# Side-chain swaps in a nanobody designed against ApaG

The target was ApaG from Cytophagales, annotated as a Co2+/Mg2+ efflux protein, and the binder was a 120-residue nanobody.

Target sequence: MTEAYSNGFLITVDTTHLPEFELNPPYKHFFSYQITIKNLSNQPGQLVSRFWEIIDGVGSKETVKGLGVVGQQPVIESGNSFTYTSGCPLVSSIGKMSGHYVFLNLEDQSTFKVEIPAFELIPAYHLN

Starting nanobody: EVQLVESGGGLVQPGRSLTLSCAASGFSVSKYNVGWYRQAPGKQRELVAAILDDVTLSIDSVRGRFTISRDNAKNSIYLQMNSLRPEDTALYYCARLEDNYIESLDYIYWGQGTQVTVSS

Computed backbone of the complex, before any changes:
């Protein structure tokens, strides 16, 4: 479990290696990641967009940018959370993801970034 | 409006083949992740195969027998099912996936399903 806090929001990430799926070459590994987004600020925020940087252990880098998450742009009230799960195919057994969300402050219509902590996609280990 | 309409199901003998088709409207199959799921009587709906961008993925129980594909010109998704077994009997659903969600059923656009029955 990896966490980051920024601009009043806590992002928690949990990853799982899913070895049971068969993928087309050159892909060999599929990882799931569960994101929990908790609003610890005093104001409601709407998740507008996401940005990801994905590094495959063989050195390839990919960026992903899109609106919302899971086809939604959730409004997260003060003290509330939103949780979703997605997946990442890799050529290597080891990779890394990082990025941010863009949020809209619903009281003043300003936008701000919420950091997604950098996390590794590795076979399950005890995280110490 | 997103719509997915499955067809091609039926009653077949073990060892035979079927091709399932899914006509999509309201989105381009080339721009979204897509998949096939199935639900056997008394069981939960499970993934069979998916296309995630340029990655195809399938469950072990259909390895070497089922192939997912899409035809961008016809805006359609297919599941070629070979060497059918009684255990493949289920209602088969075409799906549009949001992002790479294959384990969660909450964020998936579904069709109504097409029944596949494998028995002698």
């Amino acid at each position: 479990m990896t966490e980051a806090y920024s601009n009043g929001f806590l992002i928690t990430v949990d990853t799982t290696h899913l070895p049971e799926f068969e993928l087309n070459p050159p892909y060999k590994h599929f990882f799931s990641y569960q994101i929990t987004i908790k609003n610890l600020s005093n104001q409601p925020g709407q998740l507008v967009s996401r940005f990801w940087e994905i590094i495959d252990g063989v050195g390839s880098k990919e960026t992903v940018k899109g609106l919302g998450v899971v086809g939604q742009q959730p409004v997260i009230e003060s003290g509330n959370s939103f949780t979703y799960t997605s997946g990442c195919p890799l050529v290597s057994s080891i990779g890394k993801m990082s990025g941010h969300y863009v949020f809209l402050n619903l009281e003043d219509q300003s936008t701000f970034k919420v950091e997604i902590p950098a996390f590794e996609l590795i076979p399950a280990y005890h995280l110490n | 409006e997103v719509q997915l309409v499955e067809s091609g199901g039926g009653l077949v003998q073990p060892g035979r083949s079927l091709t399932l088709s899914c006509a999509a409207s309201g989105f381009s199959v080339s721009k979204y992740n897509v998949g096939w799921y199935r639900q056997a009587p008394g069981k939960q709906r499970e993934l069979v195969a998916a296309i995630l961008d340029d990655v195809t993925l399938s469950i072990d129980s259909v390895r070497g027998r089922f192939t997912i594909s899409r035809d961008n010109a016809k805006n359609s998704i297919y599941l070629q099912m070979n060497s059918l077994r009684p255990e493949d009997t289920a209602l088969y659903y075409c799906a549009r996936l949001e992002d790479n969600y294959i384990e969660s059923l909450d964020y998936i656009y579904w069709g109504q399903g097409t029944q596949v029955t494998v028995s002698s």

The site covered several target strands and their neighbouring loops. In the starting design, CDR2 and nearby framework residues lay against target F21 through N24, Y27, F30 and P89. CDR3 also reached F21 and F30, along with target L18, T85 through G87 and the loop around V70. Numbering is sequential along each chain and follows no antibody scheme.

All structures and binding effects here were inferred by computation, not observed. Each step made one swap in the current lead, the best design up to that point.

## 1. T56I

The T56I variant looked like a worse binder than the starting design in the prediction. In CDR2, T56 had hydrogen-bonded through its backbone to target N24. The variant could not be placed reliably on the target, so there were no new contacts to explain the result. The swap was dropped.

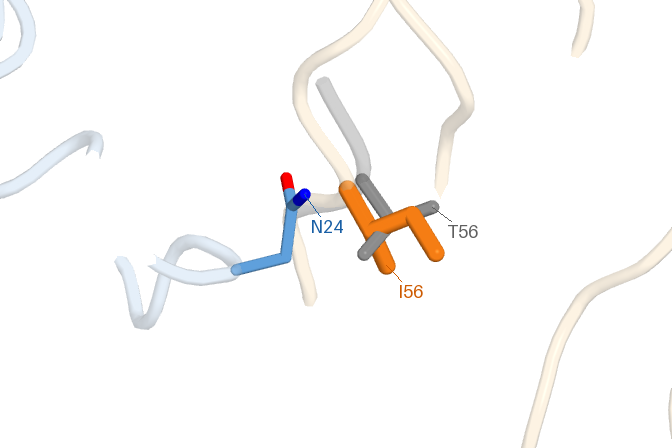
T56I laid onto the earlier design's pose beside target N24, with the old side chain gray, the new one orange and target residues blue. The close-ups each come from a single predicted structure, whose polar contacts are dashed; the text goes by what most predictions agree on, which may be fewer bonds.

## 2. S104N

After S104N, the modelled complex held together about as before. Neither serine nor asparagine at this CDR3 position kept a consistent contact with the target. Elsewhere, binder D60 came against target E20, while binder E103 left target L18. The starting design remained the current lead.

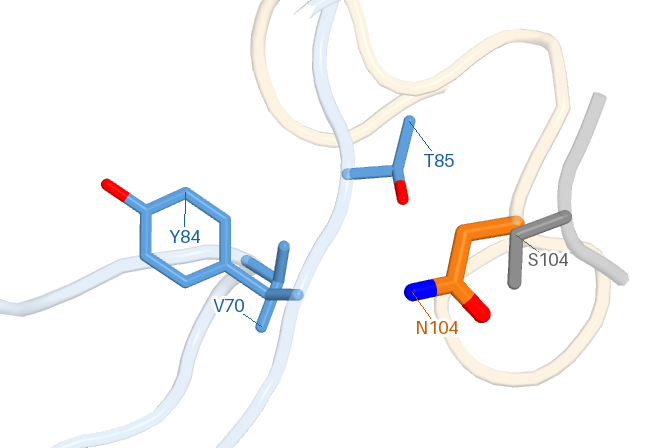
S104N with target V70, Y84 and T85.

## 3. E103F

Put simply, E103F was predicted to make the nanobody stick far more tightly. The CDR3 glutamate had touched target L18 while holding its negative charge close to that of target E20. Phenylalanine kept L18 and added target F21, F30, S32 and T85. Nearby, binder Y101 traded its contact with target T85 for one with V69 and a hydrogen bond to the V70 backbone.

The swap probably both relieved charge repulsion and covered a largely hydrophobic patch, although this step could not separate the two effects. E103F was carried forward.

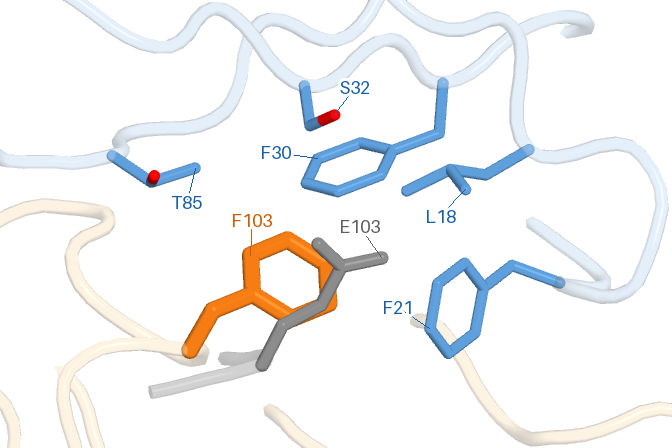
E103F with target L18, F21, F30, S32 and T85.

## 4. T56I

With T56I applied to the lead carrying F103, predicted binding was enhanced. Like threonine, isoleucine rested against target N24 and hydrogen-bonded to it through the backbone, while binder V55 lost touch with target L23. These contacts did not explain the gain. The contrast with step 1 suggested that the swap's value depended on F103 anchoring the interface. The current lead became E103F+T56I.

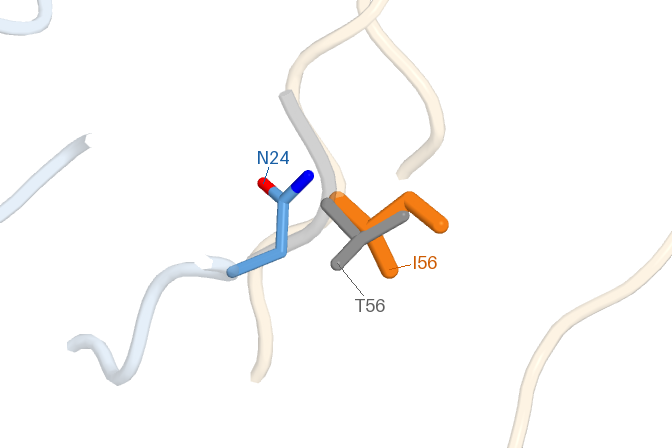
T56I beside target N24.

## 5. V55Y

V55Y made computed binding weaker. In CDR2, V55 had sat against target Y27 and P89, and tyrosine also reached L23 and F30. Its binder neighbours lost ground, however: L52 came off target F30, D54 lost its backbone hydrogen bond to target N24, and I56 no longer rested against N24. The ring probably crowded a loop that already fitted closely. Valine stayed.

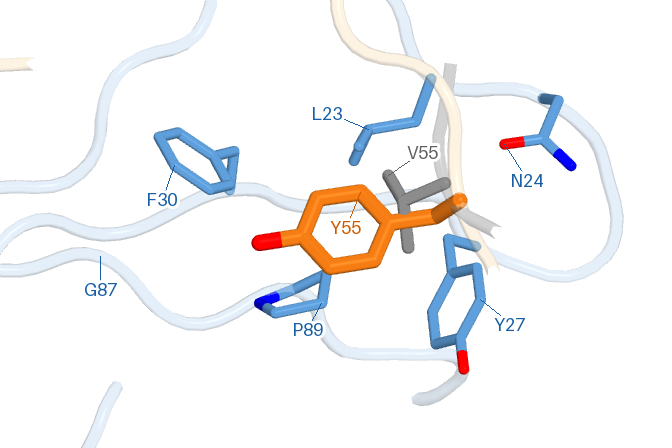
V55Y with target L23, N24, Y27, F30 and P89.

## 6. N100F

N100F left predicted binding about unchanged. In CDR3, N100 had hydrogen-bonded to the backbone of target G87 through both its main chain and its side chain. Phenylalanine kept the main-chain bond, gave up the other and gained contact with target F30 and P89. The added nonpolar contact may have roughly offset the lost polar one. The swap was not kept.

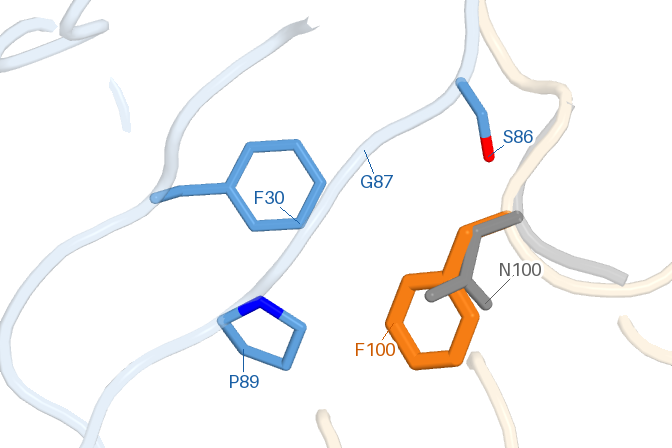
N100F with target F30, S86, G87 and P89.

## 7. S104N

The S104N variant looked like a better binder than the current lead in the model. In this background, S104 already hydrogen-bonded to the backbone of target T85. Asparagine kept that bond and also settled against target V70, Y84 and T85. Binder F103 gained target S86, and binder Y101 exchanged its hydrogen bond to the target V70 backbone for one to R50.

The same swap had been neutral in step 2, so the intervening swaps had probably positioned CDR3 where the longer side chain could help. The current lead became E103F+T56I+S104N.

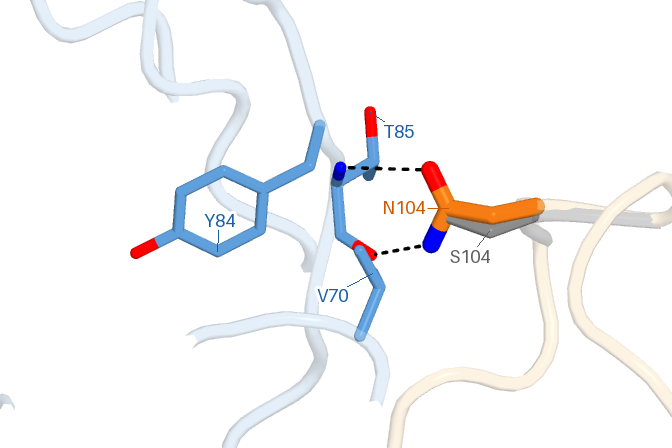
S104N alongside target V70, Y84 and T85.

## 8. S58H

Following S58H, the complex was expected to be about as stable as before. This CDR2 residue paired with target E22 backbone to backbone, and histidine preserved that hydrogen bond. Such a bond needs no particular side chain, which probably explained the tolerance despite some shifts elsewhere. Serine was retained.

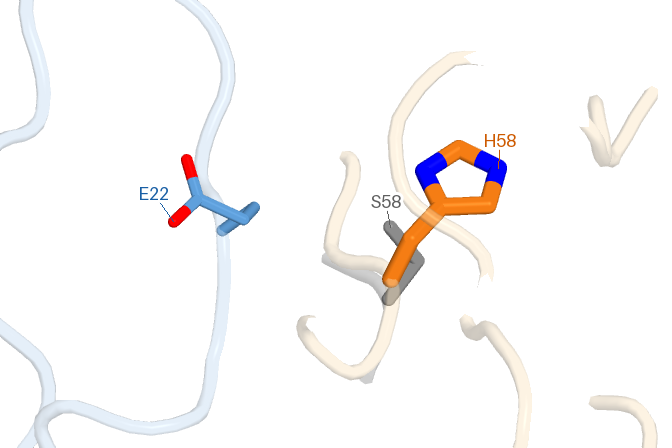
S58H beside target E22.

## 9. Y101W

In short, Y101W made the nanobody stick far less tightly in the prediction. The CDR3 tyrosine had lain against target V69, V70, Y84 and S86 and hydrogen-bonded to target R50. Tryptophan touched the same residues but hydrogen-bonded to S86 instead. That change did little to explain so large a loss, though the wider ring may have fitted the space poorly. The swap was rejected.

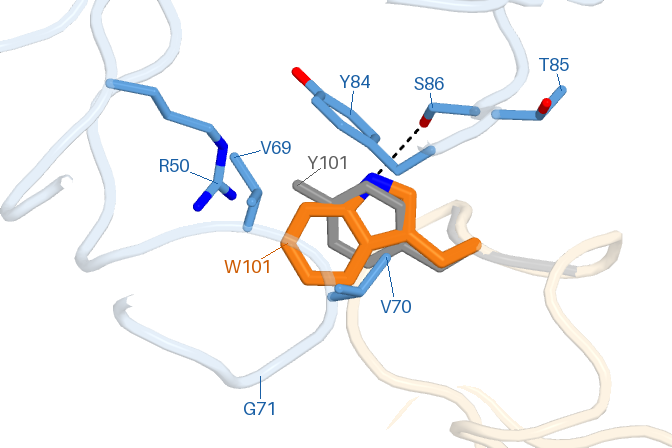
Y101W with target R50, V69, V70, Y84 and S86.

## 10. I56Y

With I56Y applied, modelled binding was maintained. Tyrosine reproduced isoleucine's contact with target N24, including the hydrogen bonds made by the binder backbone. Since these differently shaped side chains performed alike, the position did not appear to demand a precise fit. The current lead kept isoleucine.

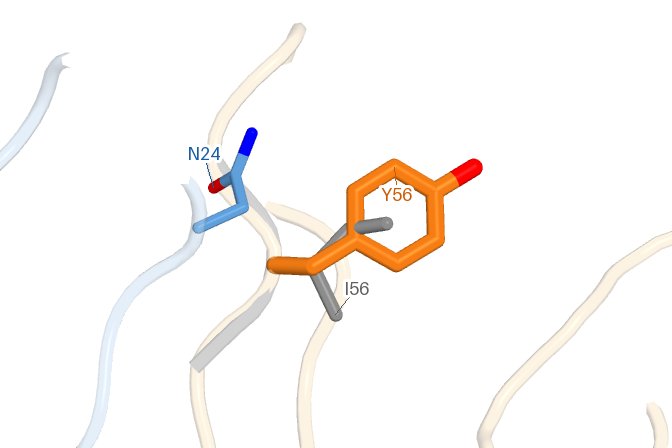
I56Y beside target N24.

## 11. N100K

N100K made no real difference to predicted binding. Lysine lost asparagine's side-chain hydrogen bond to target G87, kept the main-chain bond and extended to target P89. Together with N100F, this suggested that backbone pairing mattered more here than side-chain identity. Asparagine stayed.

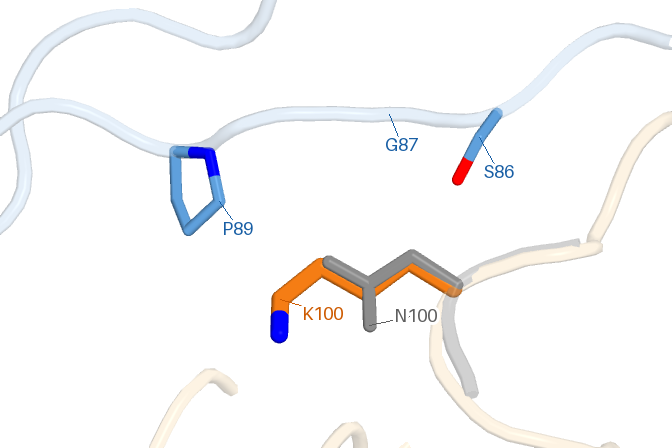
N100K with target S86, G87 and P89.

## 12. L52M

L52M weakened computed binding to the target. Both leucine and methionine at this CDR2 position touched target F30, but in the variant, binder N100 lost its main-chain bond and close packing with target G87. The longer, more flexible methionine may have supported the fit around F30 less well, with consequences for CDR3. The swap was dropped.

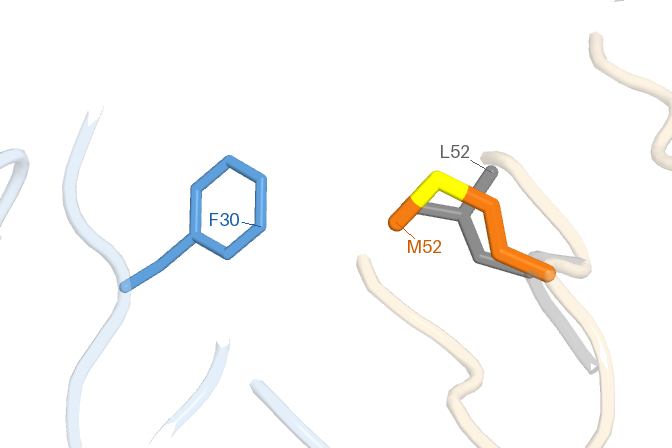
L52M beside target F30.

## 13. V55W

The V55W variant looked like a far worse binder than the current lead in the prediction. Like tyrosine, tryptophan added target L23 and F30 to valine's contacts with Y27 and P89. Again binder L52 left F30 and binder D54 lost its backbone bond to target N24. This time D54 also stopped packing against Y27. The bigger ring and bigger penalty were consistent with crowding in CDR2, and valine stayed.

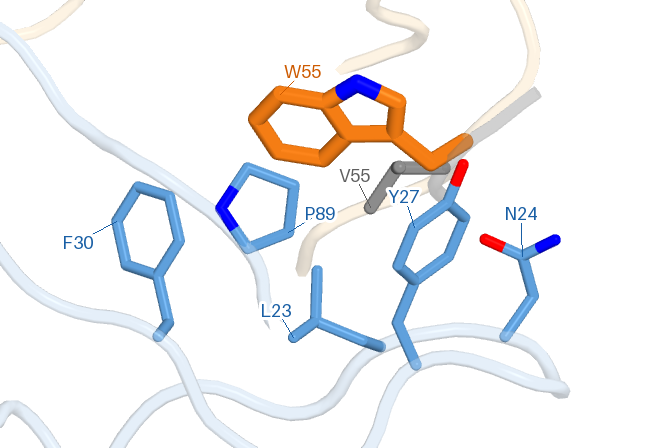
V55W with target L23, N24, Y27, F30 and P89.

## 14. L52V

Owing to L52V, the modelled complex weakened greatly. Leucine had reached target F30, whereas the shorter valine made no lasting target contact. Binder N100 again lost its main-chain bond and packing with target G87, and binder Y101 lost its bond to target R50. Taken with L52M, this suggested that both the reach and the shape of leucine mattered. The current lead kept L52.

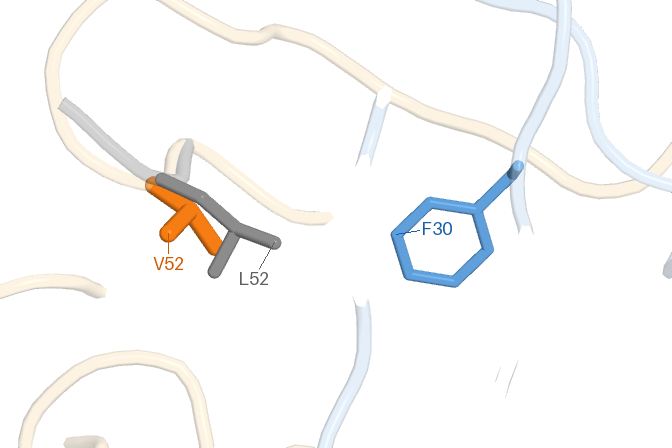
L52V with target F30.

## 15. V55I

Put simply, V55I was predicted to make the nanobody stick less tightly. Isoleucine touched target Y27 and P89 just as valine had. The losses appeared in CDR3, where N100 gave up its main-chain bond and packing with target G87, and Y101 its bond to target R50. Even one extra carbon may have shifted how the binder sat. The swap was not adopted.

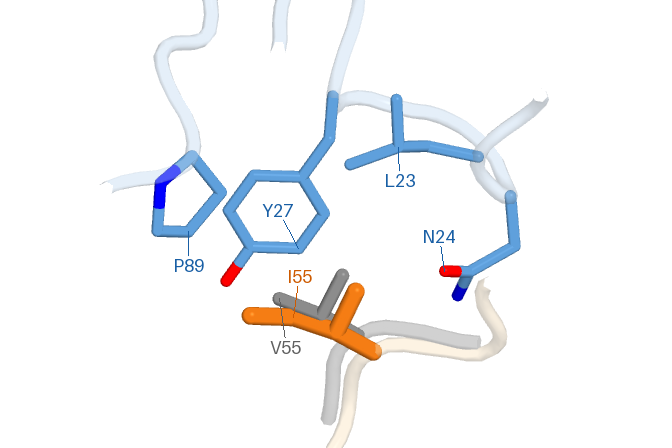
V55I with target L23, N24, Y27 and P89.

## 16. Y101G

With Y101G applied, binding was expected to be roughly maintained. Tyrosine's packing and its bond to target R50 disappeared, and glycine only grazed target V70, T85 and S86. Binder F103 also lost target F30 and S86. Meanwhile, binder E98 came against target V70 and G71, and binder D99 hydrogen-bonded to the V70 backbone.

A more flexible loop may have compensated by rearranging. Removing the ring was tolerated much better than enlarging it, but brought no gain, so tyrosine stayed.

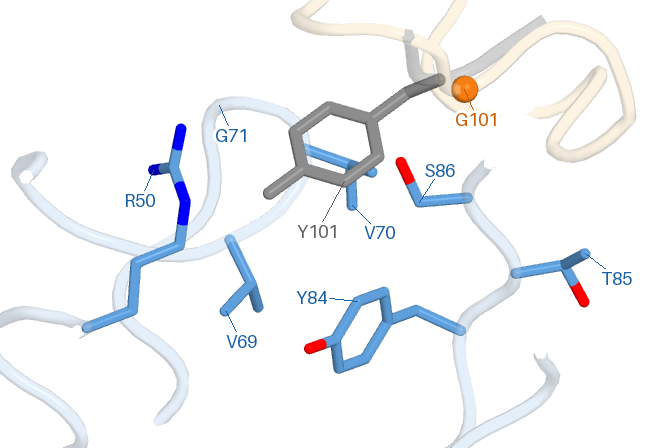
Y101G with target R50, V69, V70, G71, Y84, T85 and S86.

## The final design and what the target wants

The best design overall was E103F+T56I+S104N. It was predicted to bind far better than the start, and its interface was modelled with confidence.

Final nanobody: EVQLVESGGGLVQPGRSLTLSCAASGFSVSKYNVGWYRQAPGKQRELVAAILDDVILSIDSVRGRFTISRDNAKNSIYLQMNSLRPEDTALYYCARLEDNYIFNLDYIYWGQGTQVTVSS

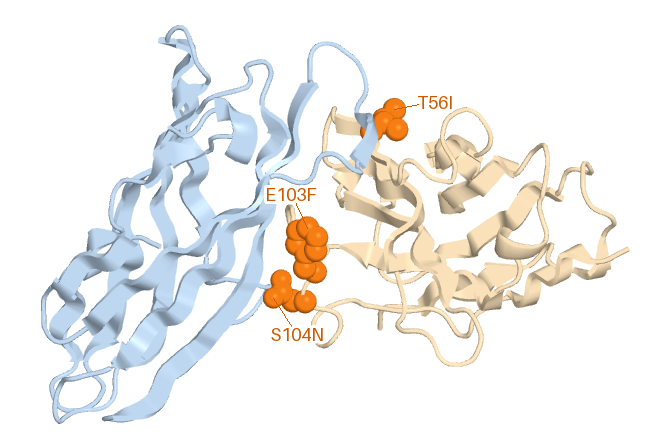
The whole final complex, with the target pale blue, the binder pale orange and the side chains changed by E103F+T56I+S104N as orange spheres.

Above all, the predictions favored phenylalanine at binder position 103, covering target L18, F21 and F30, over an acidic residue close to target E20. With F103 present, they favored isoleucine or tyrosine over threonine at binder position 56. With F103 and I56 in place, they favored asparagine at 104, bonded to the target T85 backbone and lying against V70 and Y84. Neither T56I nor S104N helped in the starting design, so a swap could be worth retesting after the interface changed.

In CDR2, the predictions favored closely sized aliphatic side chains: leucine at 52 against target F30, and valine at 55 against target Y27 and P89. Binder positions 58 and 100 accepted the replacements tried, all of which preserved backbone pairing with target E22 and G87, respectively.

The swaps to avoid were larger residues at binder position 55, methionine or valine at 52, and tryptophan at 101. Touching more of the target did not improve predicted binding when it cost neighbouring residues their own contacts.